User: The target is the ASCH domain-containing protein from Fumia xinanensis.

Target sequence: MKTIEMHLLPAPFEQIKSGKKQIEIRLYDEKRRKICVGDTIVFSKLPHKTEQLTTVVTDLSCFPTFRMLLEAFPAEQFGFENVTMEEMLEEIYEIYPCERERQWGVLSIHLKCE

Starting antibody Fv: VH: EVQLVESGGGLVKPGGSLKLSCTASGFIFSRYHMSWVRQTPEKRLEWVAFISKRGDIKYYPDTVKGRFTISRDNAENTLYLQMSSLKSEDTAIYYCARSGSSPLAYWGLGTTLTVSS VL: DIQMTQSPSSLSASLGGRVTITCKASQDVDGFLAWYQHKPGKGPRLLIHYTDLLEPGIPSRFSGSGSGRDYSFSISNLEPEDVATYYCLQYEVLKSFGAGTKLELK

Folding the sequences together gives this model.
Amino acid sequence: MKTIEMHLLPAPFEQIKSGKKQIEIRLYDEKRRKICVGDTIVFSKLPHKTEQLTTVVTDLSCFPTFRMLLEAFPAEQFGFENVTMEEMLEEIYEIYPCERERQWGVLSIHLKCE
Amino acid sequence: EVQLVESGGGLVKPGGSLKLSCTASGFIFSRYHMSWVRQTPEKRLEWVAFISKRGDIKYYPDTVKGRFTISRDNAENTLYLQMSSLKSEDTAIYYCARSGSSPLAYWGLGTTLTVSS
Amino acid sequence: DIQMTQSPSSLSASLGGRVTITCKASQDVDGFLAWYQHKPGKGPRLLIHYTDLLEPGIPSRFSGSGSGRDYSFSISNLEPEDVATYYCLQYEVLKSFGAGTKLELK
């Protein structure tokens, strides 16, 4: 069991803290390939990283694309409300290049606050 | 075809104020986050403001926080930077730039601010 | 605010050679690191974003690498048009440029 440091924008940070969001979405890069169920993830709130939130990984699933990942779980578990699939994907691709999605695939990280 | 045109630069005394404008064309302005970046006389690049595509989220570095205000008018395809309490170290060429997953890929021509007695 | 330490401040290299420029962030920037080329009389040109993704039209002799706080940028097979100042940018949310590296040919 290990501790991993990650970052969150303010809205998803507060959504995980309140329990409204249970699934975080990432590229399945080298760092994320090392995450195991039972690991601790400490999230720092962007942009200043002065607030932190401690979580435990409860489940992990890999997908070839963000679309397949978003189709696998209810949208509210990601923190999306009243948005279309295309709107969700647009927001994700503002952060993560589609080239990396094709190269690495994507990861759903199921979280529980401590 | 993507075009960003800054205006409103000039000479201002220390402590003064100035508002810069940036007119955008060739893309759907309301779909993109925007930034202001300046190049100092020492040729350093400094980011000075960010505004989200809807205008509801704004970020500034500590060097200008409290003195600069970024804003946008999506109906007029225009980005603004209101600067107050100007200091000599604010002397620079100011660029507007389009922010997205490819950061700051499109820059304007720049407008020059000189803060001098 | 995140400090970016870019090294070296200047370097000289021969045509056909290879150079490497580094940037170290004061905090983990999670791969949100870009590289720019700046030539006199022109605006900065984005070469690489997200650590190592080449922008359209950028030759593959430009490359990037790194993770966390430590990032590198390399130019192989140097050509005369590569004479410029190069900057790193971290852009996770707030943005910070490195101080720049002036590249000259011998």

Advisor: All structures and binding outcomes here are computed predictions, with nothing measured experimentally.

User: Numbering each chain sequentially, with H: and L: for the antibody's heavy and light chains and no prefix for the target, what does H:Ser101 to Asn do?

Advisor: It is expected to make little difference. This CDR-H3 serine grazes Tyr93 and Glu94, while asparagine hydrogen-bonds to the Tyr93 backbone without apparent benefit. The starting design remains the running best.

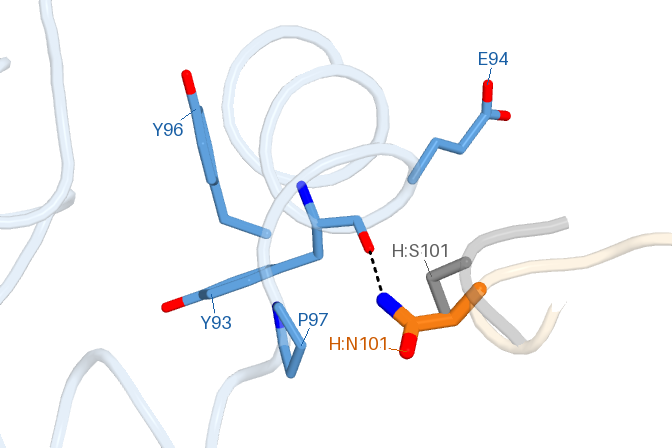
H:Ser101 to Asn near Tyr93 and Glu94, with the old side chain gray, the new one orange and target residues blue. Each close-up shows one of several predicted models, with close polar atoms joined by dashes; a bond that most other predictions lack is treated as absent in the text.

User: What about L:Glu92 to Trp, in CDR-L3?

Advisor: That is expected to hurt badly. Both side chains touch His7 and hydrogen-bond to it, so the contacts don't explain the drop. Perhaps the site needs the negative charge or dislikes bulk. Glutamate stays.

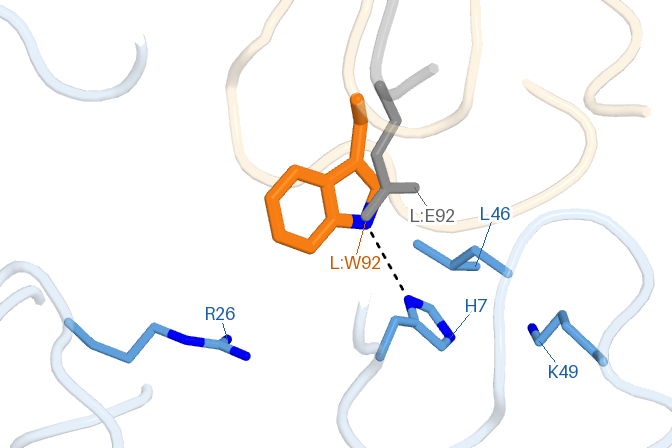
L:Glu92 to Trp among His7, Arg26, Leu46 and Lys49.

User: And L:Phe32 to Trp, in CDR-L1?

Advisor: Predicted binding is about the same. Either ring lies against Ile95 and Tyr96, suggesting that this hydrophobic patch accepts a larger aromatic without rewarding it. The running best keeps phenylalanine.

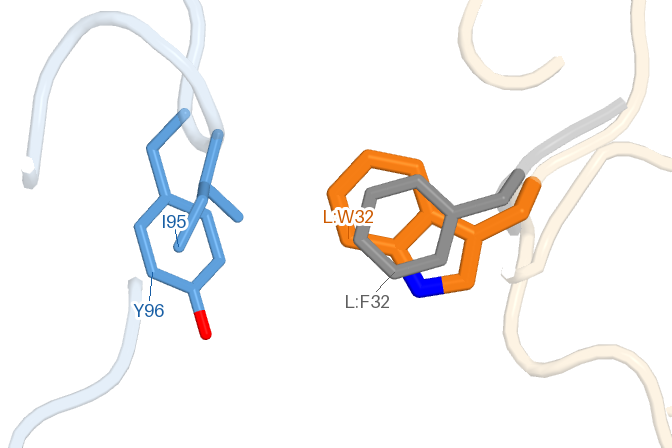
L:Phe32 to Trp beside Ile95 and Tyr96.

User: How does L:Val93 to Phe fare?

Advisor: It is expected to help, and joins the running best. In CDR-L3, valine reaches only Leu46, whereas phenylalanine spans Leu9, Pro10, Leu46 and Pro47. Covering more of this nonpolar surface probably outweighs the contact that H:Tyr59 loses with Pro47.

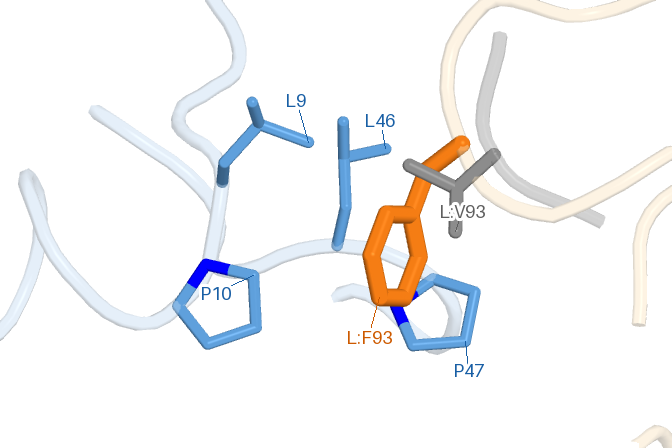
L:Val93 to Phe with Leu9, Pro10, Leu46 and Pro47.

User: What happens with L:Phe32 to Tyr?

Advisor: This mutation is expected to hurt severely, and is dropped. Tyrosine still touches Ile95 and adds a hydrogen bond to its backbone, but loses Tyr96. Since the larger tryptophan is tolerated, the likely trouble is the hydroxyl, which may shift the ring as it finds a polar partner.

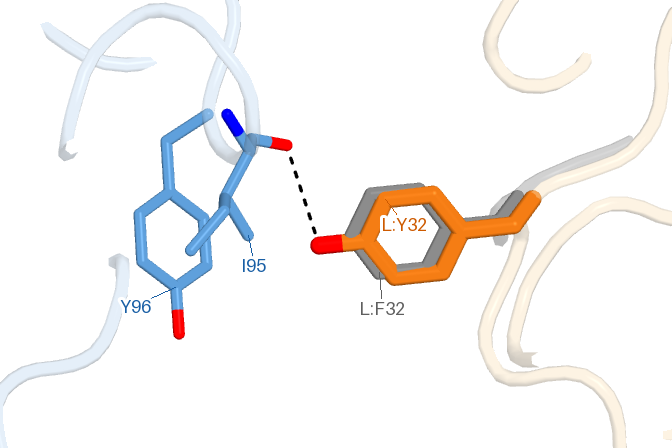
L:Phe32 to Tyr beside Ile95 and Tyr96.

User: Suppose L:Phe32 to Tyr comes with L:Phe93 to Ile?

Advisor: Together they are expected to hurt greatly. Tyrosine bonds to the Ile95 backbone but gives up the ring's packing against Ile95 and Tyr96. Isoleucine keeps Leu46 and Pro47, trading Leu9 and Pro10 for His7. Elsewhere, L:Gln27 gains a hydrogen bond to Lys49 and L:Glu92 leaves Leu46. Tyrosine alone is already damaging, so isoleucine's effect is unclear. Neither is kept.

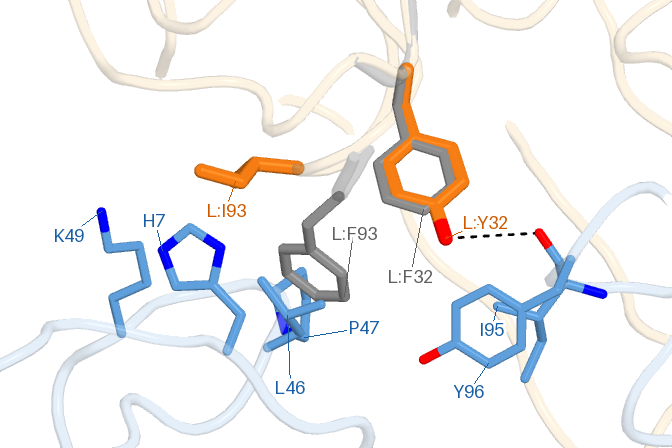
L:Phe93 to Ile and L:Phe32 to Tyr near Leu46, Pro47, Ile95 and Tyr96, with the old binder overlaid on the new pose.

User: And L:Asp28 to Asn with L:Phe32 to Tyr?

Advisor: This step is also expected to hurt badly, leaving the running best unchanged. In CDR-L1, L:Asp28 forms a salt bridge with Lys31 and bonds to His7 through its own backbone. Asparagine removes the charge, but the mutant cannot be placed reliably on the target, so its contacts are unknown.

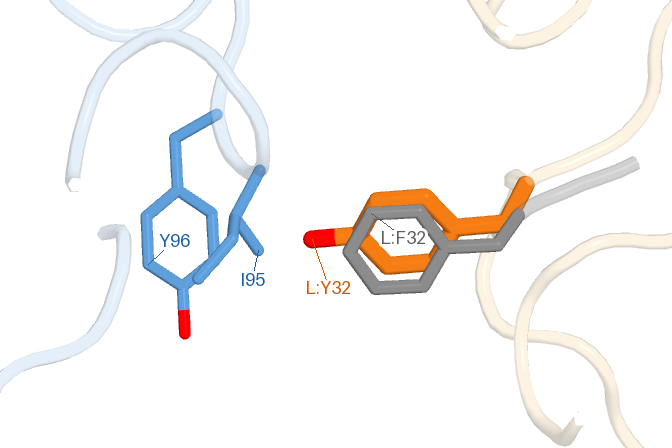
L:Phe32 to Tyr, drawn with Ile95 and Tyr96.

User: What does L:Gln27 to Trp do?

Advisor: It is expected to help. This CDR-L1 glutamine rests against Lys49; tryptophan keeps that contact and also meets His7, hydrogen-bonding to it. The indole, a broad ring with a hydrogen-bond donor, seems well suited to bridging them. The mutation carries forward.

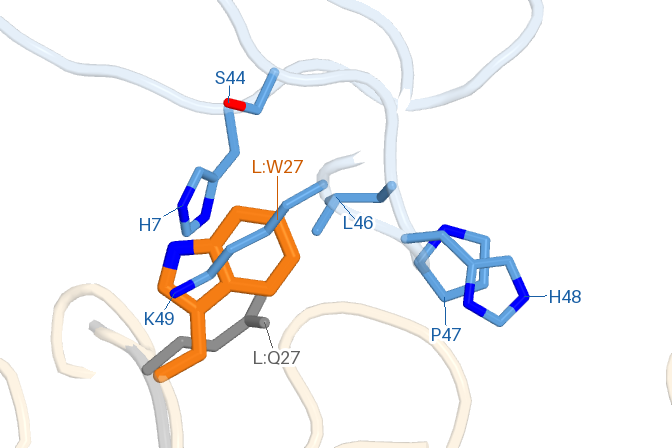
L:Gln27 to Trp near His7, Leu46 and Lys49.

User: How about H:Gly100 to Leu with L:Gly31 to Tyr?

Advisor: The pair is expected to help, and both enter the running best. Leucine in CDR-H3 settles against Glu94, which glycine only skims. Tyrosine in CDR-L1 reaches Asp29 from a position that had no steady contact. The hydrogen bonds from L:Trp27 to His7 and from the L:Tyr50 backbone to Arg100 disappear. Added packing plausibly compensates, though neither mutation can be credited alone.

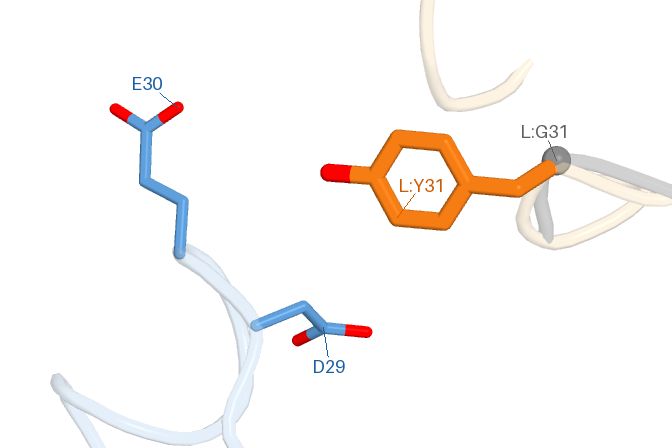
L:Gly31 to Tyr beside Asp29 and Glu30.

User: What comes of L:Tyr50 to Phe with L:Glu92 to Tyr?

Advisor: They are expected to hurt a great deal, and are discarded. In CDR-L2, phenylalanine retains Leu27, Pro97 and Arg100 but loses Trp104. L:Tyr92 only brushes His7, lacking glutamate's hydrogen bond and Leu46 contact. L:Asp30 also loses its salt bridge to Arg26, and L:Leu94 leaves Pro47. The blame can't be divided, although the result fits an intolerance of aromatics in place of L:Glu92.

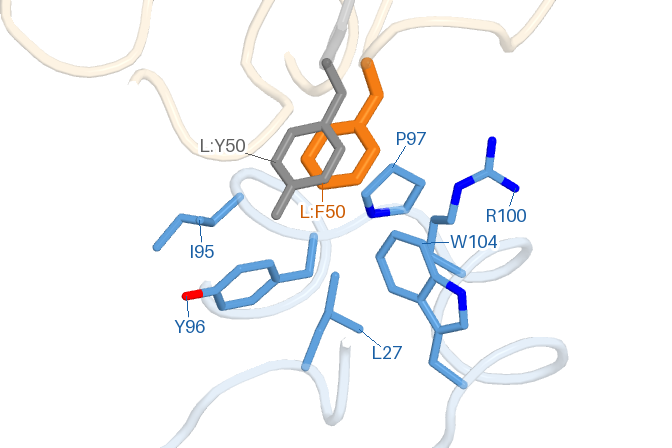
L:Tyr50 to Phe among Leu27, Pro97, Arg100 and Trp104.

User: And L:Tyr31 to Asn?

Advisor: No real change is expected. Asparagine scarcely reaches Asp29, where tyrosine makes firm contact, so that packing appears dispensable. Tyrosine stays in the running best.

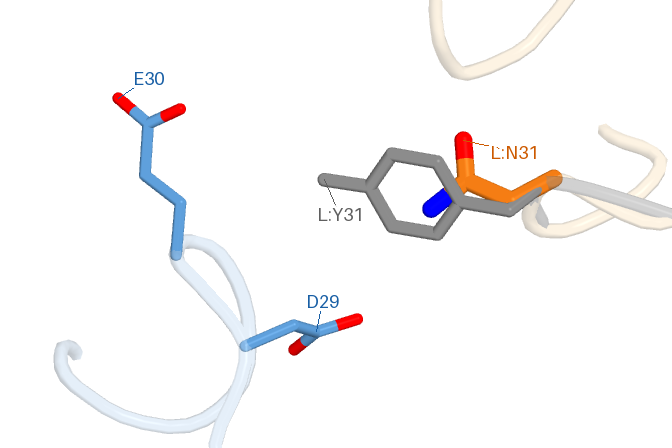
L:Tyr31 to Asn beside Asp29 and Glu30.

User: What about L:Tyr50 to Arg?

Advisor: That is expected to hurt, so tyrosine remains. Arginine keeps Pro97 and picks up Tyr96, but loses Leu27, Arg100 and Trp104 and brings a positive charge close to Arg32. L:Phe32 also loses Tyr96. Repulsion and lost aromatic packing probably outweigh the gains at L:Trp27, which touches Ser44 and recovers its His7 hydrogen bond.

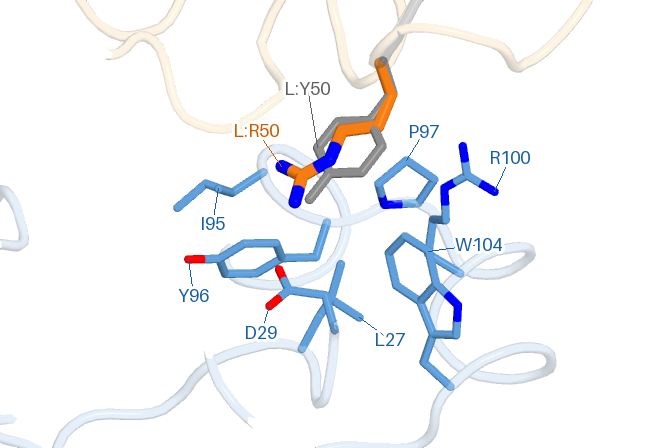
L:Tyr50 to Arg among Leu27, Tyr96, Pro97, Arg100 and Trp104.

User: How do H:Leu100 to Tyr and H:Ser101 to Val fare together?

Advisor: This step is expected to hurt. Leucine and serine both sit against Glu94, whereas tyrosine merely grazes Glu90 and Glu94, and valine skims Tyr93 and Glu94. The bulkier pair may fit this helix less closely, though either could be responsible. Neither carries forward.

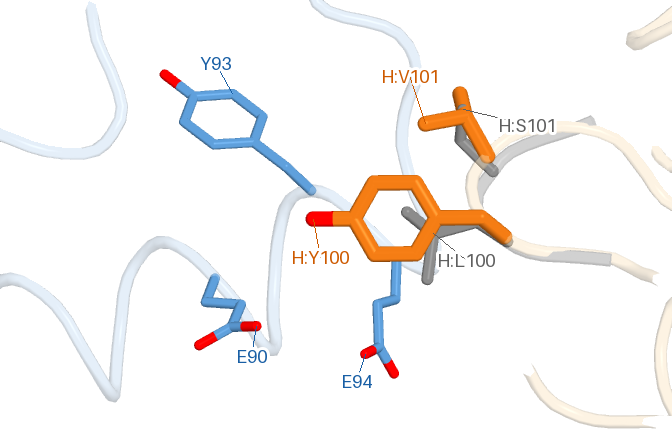
H:Leu100 to Tyr and H:Ser101 to Val near Glu90, Tyr93 and Glu94.

User: And L:Asp52 to Asn with L:Phe93 to Arg?

Advisor: The combination is expected to hurt sharply, and is set aside. In CDR-L2, asparagine reduces the Arg100 salt bridge to a hydrogen bond. L:Arg93 keeps Leu46 but trades Leu9 and Pro47 for Lys49. H:Tyr59 regains Pro47, while L:Trp27 loses Lys49 and L:Glu92 loses Leu46. The cost may come from the missing charge pair, the poorer hydrophobic cover, or both.

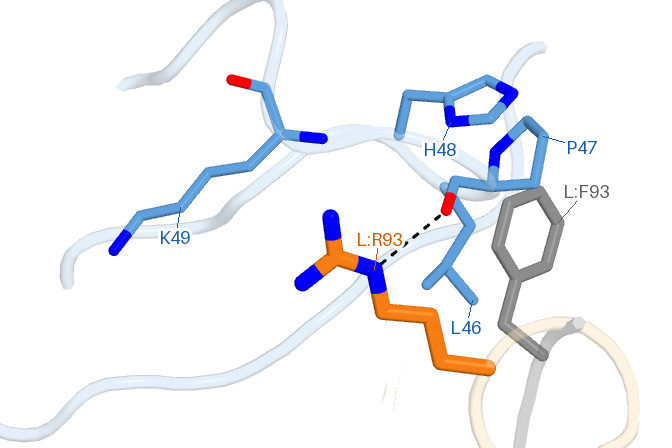
L:Phe93 to Arg near Leu46, Pro47 and Lys49, with the old binder overlaid on the new pose.

User: What does L:Tyr31 to Trp do?

Advisor: It is expected to leave binding much as it is. Tryptophan keeps the Asp29 contact, adds a hydrogen bond to it and reaches Trp104. Yet asparagine, tyrosine and tryptophan all fare alike, suggesting that extra contacts here count for little. Tyrosine stays.

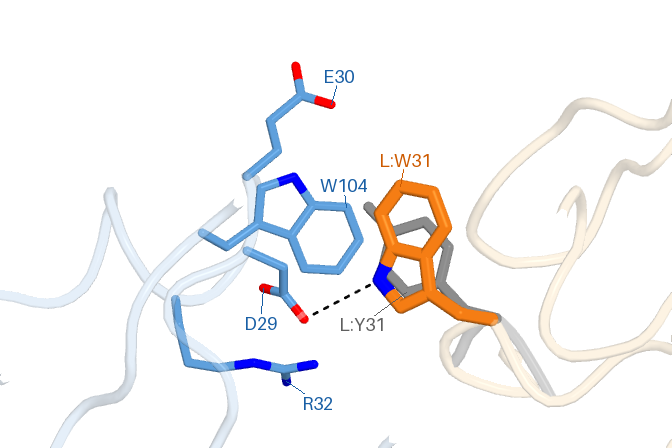
L:Tyr31 to Trp with Asp29, Glu30, Arg32 and Trp104.

User: Which design is best overall, and what does this target want?

Advisor: The best combines L:Val93 to Phe, L:Gln27 to Trp, H:Gly100 to Leu and L:Gly31 to Tyr. It is predicted to bind far better than the start, with a confidently modelled interface.

Its sequence: VH: EVQLVESGGGLVKPGGSLKLSCTASGFIFSRYHMSWVRQTPEKRLEWVAFISKRGDIKYYPDTVKGRFTISRDNAENTLYLQMSSLKSEDTAIYYCARSLSSPLAYWGLGTTLTVSS VL: DIQMTQSPSSLSASLGGRVTITCKASWDVDYFLAWYQHKPGKGPRLLIHYTDLLEPGIPSRFSGSGSGRDYSFSISNLEPEDVATYYCLQYEFLKSFGAGTKLELK

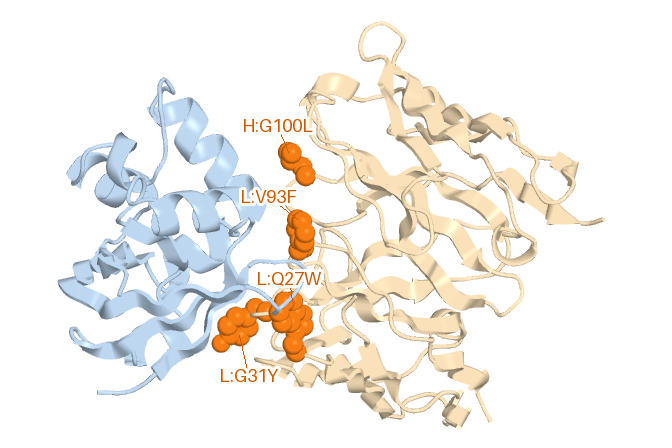
The final complex, with the target pale blue, the binder pale orange and side chains that differ from the start as orange spheres.

The predictions favor aromatic rings at the main packing sites: L:Phe93 over Leu9, Leu46 and Pro47; L:Trp27 against His7, Leu46 and Lys49; L:Phe32, or tryptophan, at Ile95 and Tyr96; and L:Tyr50 among Leu27, Pro97, Arg100 and Trp104. L:Leu53 and L:Leu94 add nonpolar contact at Pro97 and Pro47, respectively.

Around these, they favor keeping complementary polar groups. L:Asp28 pairs with Lys31, L:Asp30 with Arg26 and Arg32, and L:Asp52 with Arg100, while L:Glu92 hydrogen-bonds to His7. H:Lys53 pairs with Glu90 and Glu94, and H:His33, H:Leu100 and H:Ser101 also meet Glu94. L:Tyr31 tolerates varied replacements.

They disfavor tyrosine in place of L:Phe32, tryptophan in place of L:Glu92 and arginine in place of L:Tyr50. On evidence from paired mutations only, they also discourage enlarging H:Leu100 and H:Ser101 together, or neutralizing L:Asp52 while replacing L:Phe93 with arginine.